A nanobody against PqqD: reading an interface one mutation at a time

The surface at issue is a shallow patch where the ends of helices meet the loops beside them. It mixes small greasy side chains with several acidic ones, and a tyrosine stands among them. Such a patch offers a binder two kinds of partner: hydrophobic groups that favor close packing, and negative charges that favor positive or hydrogen-bonding groups. It belongs to PqqD, the coenzyme PQQ synthesis protein D from Eubacteriales, a small protein that takes part in making the redox cofactor PQQ. The binder is a nanobody, a single antibody domain that meets its target through three variable loops, the CDRs.

Target, PqqD: MDRNTLIHLKKQISVTDLSGEKVMIDFDSGKYYMLKGVGNDIWDLIQSDITAGEIINKLLSEYDVTEDVCTSSVFTFLTKLKEIEFID
Starting nanobody: QVQLQESGGGLVQPGGSLRLSCSASGSTSGIVIMGWYRQALGKQRELVANISSGGSTKYIDSVKGRFTISRDNAKNMVYLQMNSLKPEDTAVYFCNAKARPPGISFGLKKYWGQGTQVTVSS

In silico complex, binder last:
Amino acid sequence: MDRNTLIHLKKQISVTDLSGEKVMIDFDSGKYYMLKGVGNDIWDLIQSDITAGEIINKLLSEYDVTEDVCTSSVFTFLTKLKEIEFID
Amino acid sequence: QVQLQESGGGLVQPGGSLRLSCSASGSTSGIVIMGWYRQALGKQRELVANISSGGSTKYIDSVKGRFTISRDNAKNMVYLQMNSLKPEDTAVYFCNAKARPPGISFGLKKYWGQGTQVTVSS
């Protein structure tokens, strides 16, 4: 995973909003996932195809965070989404 | 969510004074830092002054001794007293707040006001 990696959702995910937190349901696995904090921001951004670098740049504009911390957090989140097969 | 509203901008002669005010509303208990930034025509937005919730202040060199940032925590207000104004202080002034978002330690969320014009003209 690098800044040029295109992020594409592989499947339709059902999402329910509970008091500003998103609960995602993967009907293929029967598992539930809770989005918290910046994960909600990243999830909103990937609803259209976007590069990891574009996600990082958007978050840097919105949060007082170093580039290294932002990059690490974005890659960690996207890697988890890849592990559960939500993205390529 | 934090909403910021600036007031107090205007036209003033060189050497004059203005006081900018910024009202914070919404989820204000998470605010760690408030401050003022400015953007002159054709330039990048730059910090002017910051103040922490504990009252610690920081200024850029070009405004030290002329500008004073202050905060009223009870009213959720921040102020910028601008004295000895110069033409180079002409800019749109933006209130800024940095707040701790719920649930994670990613970084402070930045919030901006709409801006208020300050024009220093002879």

Residues are numbered sequentially along each chain as shown, not by an antibody scheme. On the target, helices contribute V38, N40, D41, L60, S61, E62, V69, C70 and S73 to the patch, while loops contribute G37, Y63, D64 and V65. The structures and the outcomes below are all computed, from scores of the modelled interface, and none has been measured. The starting nanobody is the first incumbent, and the model finds no dependable placement for it on PqqD, so its contacts cannot be listed.

The first variant carries G107Y, in the binder's CDR3, the third variable loop. Glycine has no side chain, and tyrosine brings a large aromatic ring with a hydroxyl. What G107 touches beforehand is unknown. The variant is predicted to bind more weakly than the incumbent, which stays. Tyrosine's contacts are equally unresolved, so the structure offers no reason.

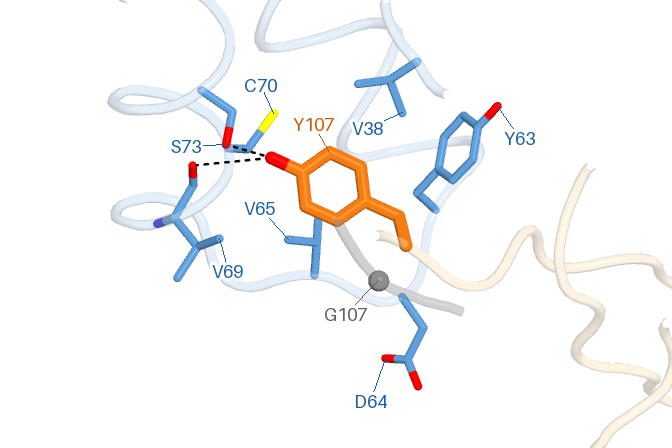
Close-up of G107Y, with the old side chain gray, the new one orange and target residues blue, among them V38, Y63 and V69. Here and below, any dashes link polar atoms that lie close in one sampled model; the text goes by what most predictions agree on, which may be fewer bonds.

The next variant combines three CDR3 mutations, P102A, I104L and F106Y. They trade a rigid proline for alanine, one greasy side chain for another of equal size, and a phenylalanine for its hydroxylated relative. None of the old residues has a reliable contact. This variant is less likely to bind, by the model, and the incumbent remains. With no trustworthy pose after the change either, the loss cannot be assigned to any one mutation.

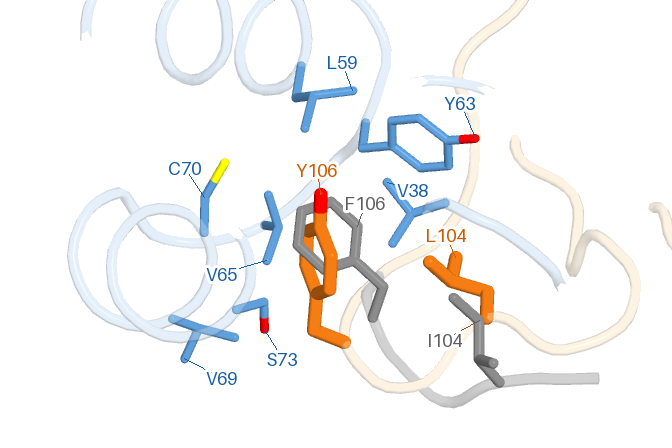
Close-up of F106Y and I104L, with target residues including V38, L59, Y63 and V69.

Another triple follows: I104V, F106V and K109R. The first two make hydrophobic side chains smaller, and the third keeps a positive charge while changing its shape. Again the starting contacts are unknown. The model expects a weaker binder, and the incumbent is kept. The new side chains have no resolved partners, and the three effects cannot be separated here.

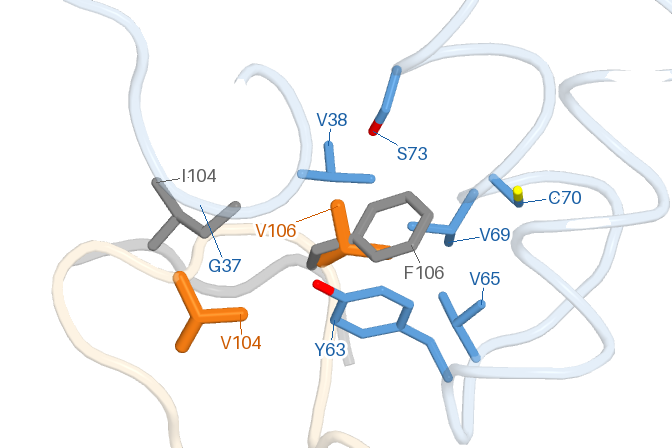
Close-up of F106V and I104V, with target residues including G37, V38, Y63 and V69.

The mutations F106L, G107R and K110R come next, together. Leucine replaces an aromatic ring, arginine adds a positive charge where there was no side chain, and K110 keeps its charge in a bulkier form. The old residues' partners are undetermined. Predicted affinity falls, so the incumbent stands. An added positive charge might be expected to suit an acidic surface, but no dependable contact shows it doing so.

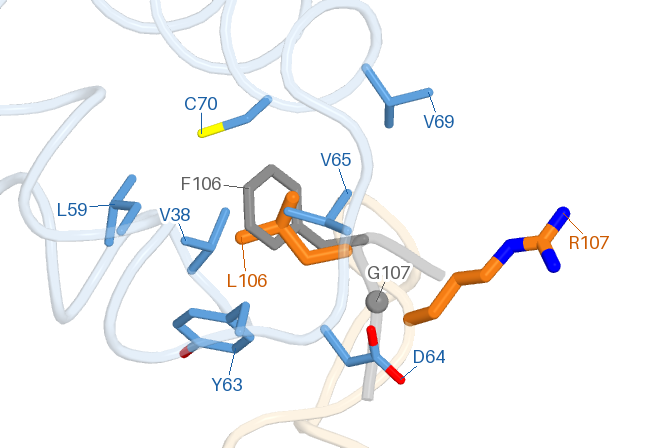
Close-up of F106L and G107R, with target residues including V38, Y63, D64 and V69.

G107S returns to position 107 with the smallest polar side chain, a modest step from glycine, whose surroundings are still unresolved. The variant is computed to be unfavorable and is not carried forward. Serine's contacts cannot be read from the model, and the cause stays open.

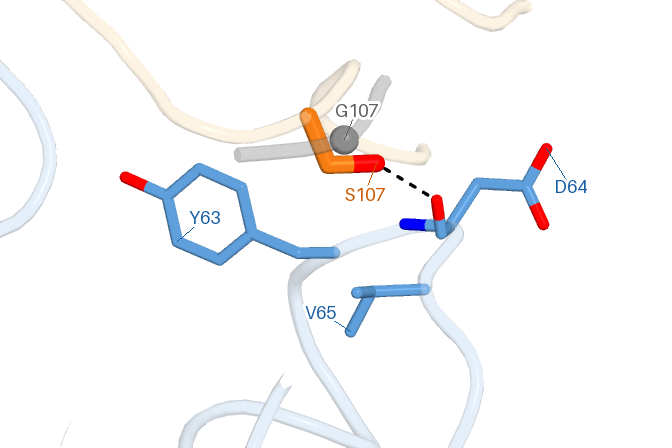
Close-up of G107S, with target residues Y63, D64 and V65.

K98P acts near the start of CDR3. It removes a long, positively charged side chain and puts in a rigid, uncharged one. Where K98 sits against PqqD is not known at this stage. The variant is expected to be a weaker binder, and the incumbent holds. Losing a positive charge may matter against a surface with several acids, though no resolved contact confirms it.

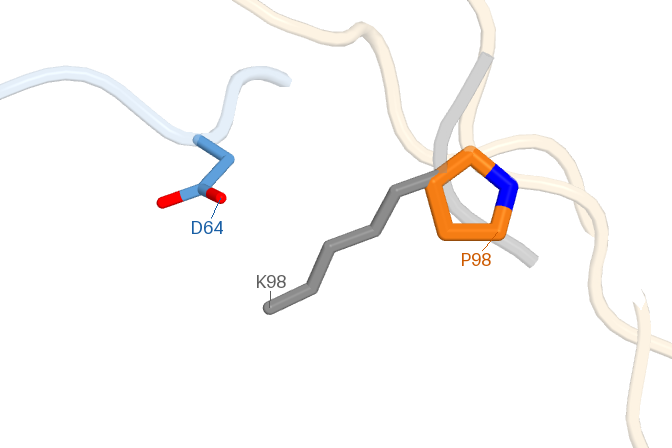
Close-up of K98P, with target residue D64.

K109R is now tried alone. Lysine and arginine are both long and positively charged, so this is a conservative exchange near the end of CDR3, at a residue whose partners are again unknown. The model sees essentially no difference in predicted binding, and the incumbent is retained. The retained charge probably explains the small effect, although neither side chain has a resolved contact.

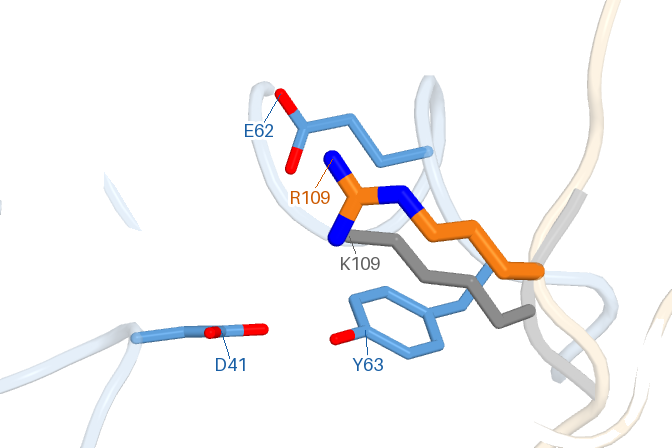
Close-up of K109R, with target residues D41, E62 and Y63.

G107F places a bare aromatic ring at position 107, like tyrosine but without the hydroxyl. Glycine's neighbors on the target remain undetermined. Predicted binding weakens, and the incumbent continues. The contacts of F107 are not resolved either. So far, every single replacement of G107 is computed to be unfavorable in this starting background.

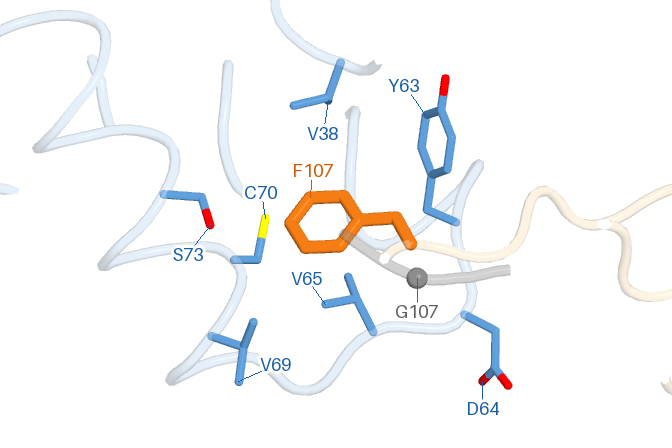
Close-up of G107F, with target residues including V38, Y63, V69 and C70.

A further triple joins K98L, I104L and K109G. Two lysines lose their positive charges, one to a greasy side chain and one to no side chain at all, while position 104 stays hydrophobic. No old contact can be named. The variant is less likely to bind, by the model, and is set aside. The loss of two charges facing an acidic target is a plausible contributor, but I104L changes at the same time and the new pose is not dependable.

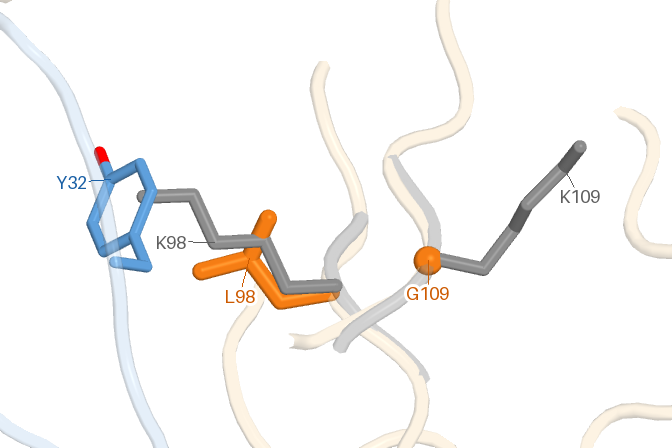
Close-up of K109G and K98L, with the old binder laid onto the new pose and target residue Y32 drawn.

I104N replaces a greasy, branched side chain in the middle of CDR3 with a polar one. The contacts of I104 are unknown. This variant is expected to be a stronger binder than the incumbent and takes its place. N104 now packs against the target's G37. A polar side chain may suit this spot better than a purely hydrophobic one, but that is only an inference, since there is no resolved earlier contact for comparison.

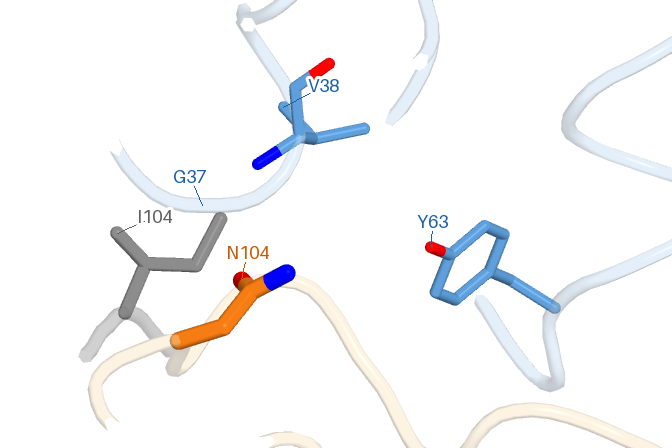
Close-up of I104N, with target residues G37, V38 and Y63.

On this new incumbent, L108I exchanges two hydrophobic side chains of the same size but different branching. L108 holds the target's D64 through a hydrogen bond between the two backbones. The variant is predicted to bind more weakly, and the incumbent stays. I108 has no dependable contact. Since the bond uses backbone and not side chain, the contacts alone do not explain why so small a change should matter.

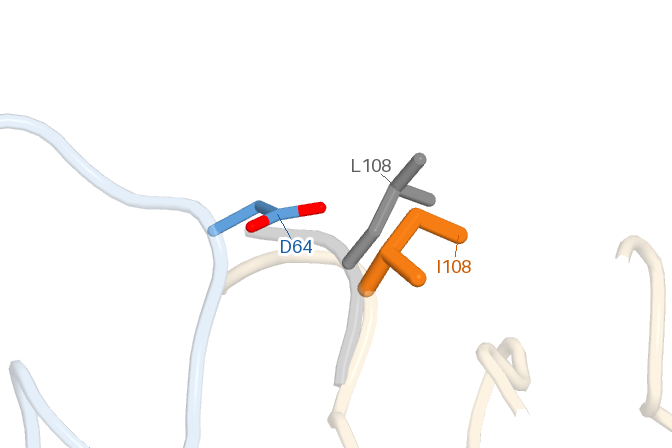
Close-up of L108I, with target residue D64.

Next, P101M, N104Y and G107Y are made together. P101 only grazes the target's Y63, N104 packs against G37, and G107 lies lightly against Y63 and D64. All three mutations enlarge or lengthen what the loop can offer. Predicted affinity rises by a large margin, and the variant becomes the incumbent. M101 still does little more than graze Y63. Y104 packs on G37, V38, D41 and Y63, and its side chain hydrogen-bonds to D41 and to the backbone of G37. Y107 packs on V38, Y63 and V65 and hydrogen-bonds to S73. The neighboring F106 gives up its packing on V38, L59 and Y63. The two tyrosines probably account for much of the gain, as each pairs an aromatic ring with a polar group, but the mutations are not separated. G107Y alone was unfavorable in the starting background, so its value seems to depend on context.

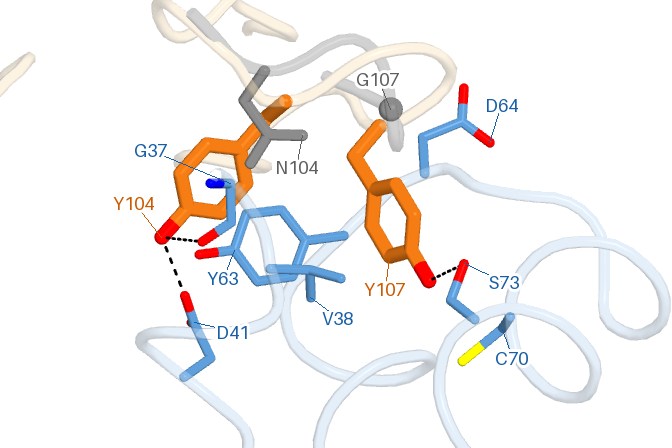
Close-up of N104Y and G107Y, with target residues including G37, V38, D41, Y63 and S73.

F106P then replaces a large aromatic side chain with a compact, rigid one. In the incumbent, F106 makes only light contact with D64, V65 and V69. The variant is more likely to bind, by the model, and is carried forward. P106 packs on V69, and Y107 gains packing on C70, while K98 loses its salt bridge with D64. A smaller hydrophobic residue may simply fit better beside V69, and the prediction improves despite the lost salt bridge.

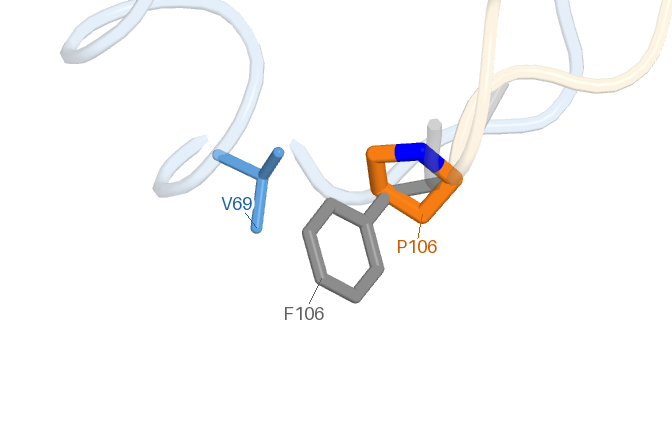
Close-up of F106P, with target residue V69.

K110Y acts at the end of CDR3. K110 packs on E62, Y63 and D64, its side chain hydrogen-bonds to the backbone of L60, and its own backbone bonds to that of E62. Tyrosine would supply a ring but no positive charge. The variant is computed to be strongly unfavorable, and the incumbent remains. No reliable contact survives at Y110. Giving up a positive charge between two acids, E62 and D64, is a likely part of the cost.

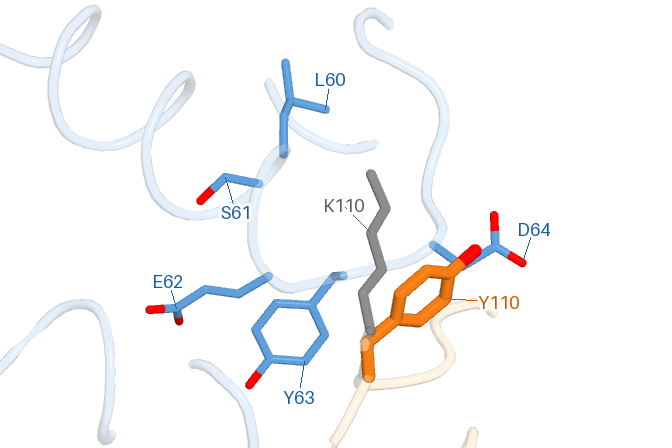
Close-up of K110Y, with target residues L60, S61, E62, Y63 and D64.

Three mutations come together again: Y104F, Y107G and L108I. Y104 packs on G37, V38 and Y63 and hydrogen-bonds to D41 and the backbone of G37. Y107 packs on V38, Y63, V65, C70 and S73, with a hydrogen bond to S73, and L108 keeps its backbone bond to D64. Predicted binding weakens greatly, and the incumbent is kept. None of the three new residues has a dependable contact. Phenylalanine lacks tyrosine's hydroxyl and glycine lacks any side chain, so both could contribute, but their shares cannot be told apart.

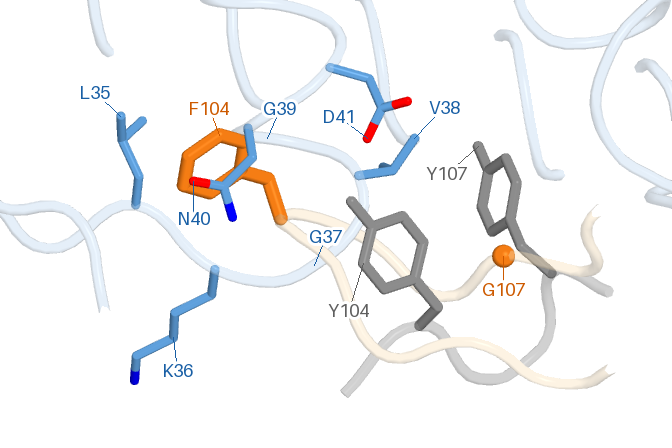
Close-up of Y104F and Y107G, with the variant laid onto the earlier design's pose and target residues including G37, V38 and D41.

Y104G isolates position 104 and strips its side chain away, along with whatever it offers to G37, V38, Y63 and D41. The model expects a far weaker binder, so the incumbent stands. G104 has no resolved partner. Glycine can supply neither the packing nor the side-chain hydrogen bonds, which fits the size of the predicted loss.

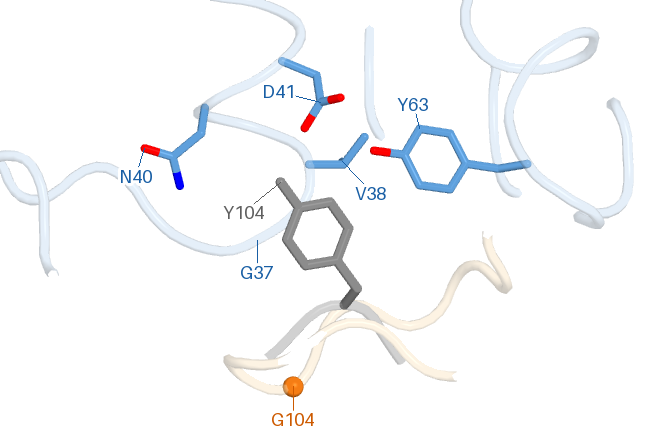
Close-up of Y104G, with the variant laid onto the earlier design's pose and target residues including G37, V38, D41 and Y63.

K110R revisits the end of the loop with a residue that keeps the positive charge. Here K110 still bonds to the backbone of L60 and packs on E62, Y63 and D64. The variant is predicted to bind more weakly, though the drop is smaller than for K110Y, and the incumbent stays. R110 preserves the packing and the backbone bond to E62, and it adds a salt bridge with D64 and a side-chain hydrogen bond to the backbone of Y63. It no longer bonds to L60. That loss may matter, but the contacts do not clearly explain why the exchange is unfavorable.

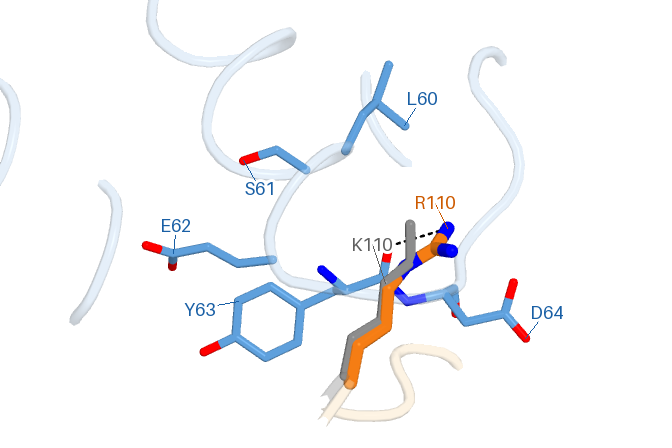
Close-up of K110R, with target residues L60, S61, E62, Y63 and D64.

Y104K gives position 104 a long, positively charged side chain in place of the tyrosine that packs on G37, V38 and Y63 and bonds to D41. A lysine might in principle attract D41. Yet predicted affinity falls steeply, and the incumbent is unchanged. K104 has no dependable contact. It lacks an aromatic ring, which suggests that attraction to D41 alone does not replace tyrosine's packing.

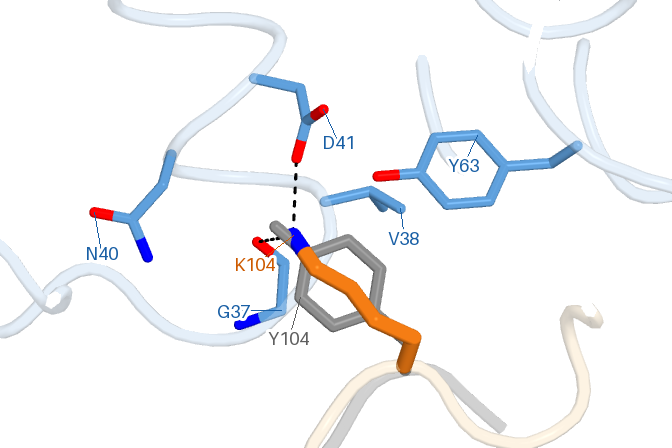
Close-up of Y104K, with target residues G37, V38, N40, D41 and Y63.

Finally, Y104I puts back the isoleucine of the starting design, now in the improved background. Tyrosine's packing on G37, V38 and Y63 is at stake, as are its bonds to D41 and the backbone of G37. The variant is much less likely to bind, by the model, and the incumbent stays. I104 finds no reliable partner. Isoleucine is hydrophobic but has neither ring nor hydroxyl, so greasiness alone appears not to be enough.

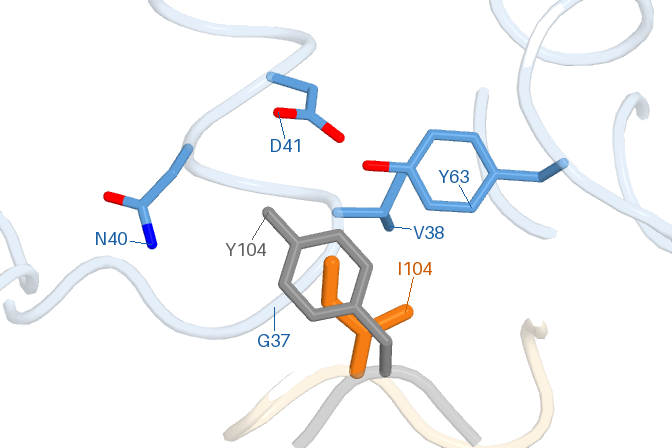
Close-up of Y104I, with target residues G37, V38, N40, D41 and Y63.

The last incumbent is therefore the best design overall. It differs from the start by P101M, I104Y, F106P and G107Y, and it is predicted to be a far stronger binder, with a pose the model now supports with confidence.

Final nanobody: QVQLQESGGGLVQPGGSLRLSCSASGSTSGIVIMGWYRQALGKQRELVANISSGGSTKYIDSVKGRFTISRDNAKNMVYLQMNSLKPEDTAVYFCNAKARMPGYSPYLKKYWGQGTQVTVSS

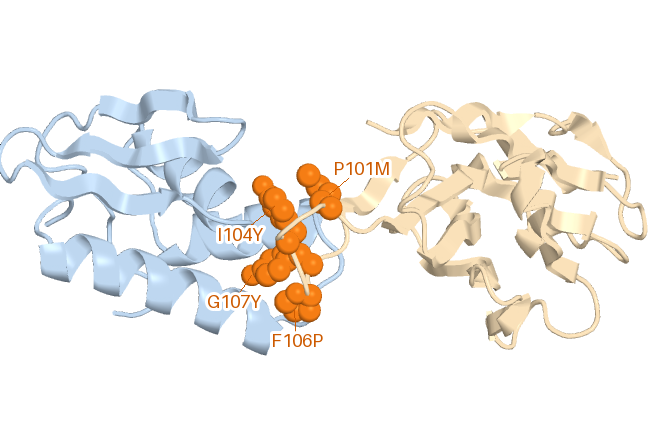
The whole final complex, with the target pale blue, the binder pale orange and the side chains that differ from the start shown as orange spheres.

What this patch of PqqD wants, as far as the predictions go, is a CDR3 that combines aromatic packing, hydrogen bonds and positive charge. Position 104 is the clearest case. The predictions favor tyrosine, which reaches G37, V38, Y63 and D41, and glycine, lysine and isoleucine each cost a great deal in its place. Phenylalanine was tried only alongside other mutations, so the hydroxyl's own worth is unsettled.

Position 107 also carries a tyrosine in the best design, packing on V38, Y63, V65, C70 and S73 and bonding to S73. Its benefit is less certain, because it was unfavorable alone at the start and favorable only in company. At 106, a compact proline against V69 is favored over phenylalanine. M101 arrived with the two tyrosines and barely meets the target, so its contribution is unknown.

The end of the loop calls for positive charge facing acids. K110, beside E62 and D64, is favored over arginine and strongly over tyrosine. K109 forms a salt bridge with E62 and packs on Y63. Arginine made little difference there, but that test was made before a dependable pose existed. K98 packs on D64, and replacing it with proline was unfavorable. L108 is best left alone, since isoleucine weakened the prediction even though the visible contact is through backbone.

For a new binder to this patch, the predictions favor keeping an aromatic residue with a hydroxyl near G37 and D41, keeping lysines near E62 and D64, and using a small, rigid hydrophobic residue beside V69. They advise against a bare greasy side chain or a lone positive charge at position 104, and against giving up the charge at 110. They also suggest retesting a mutation after its neighbors change, as position 107 shows.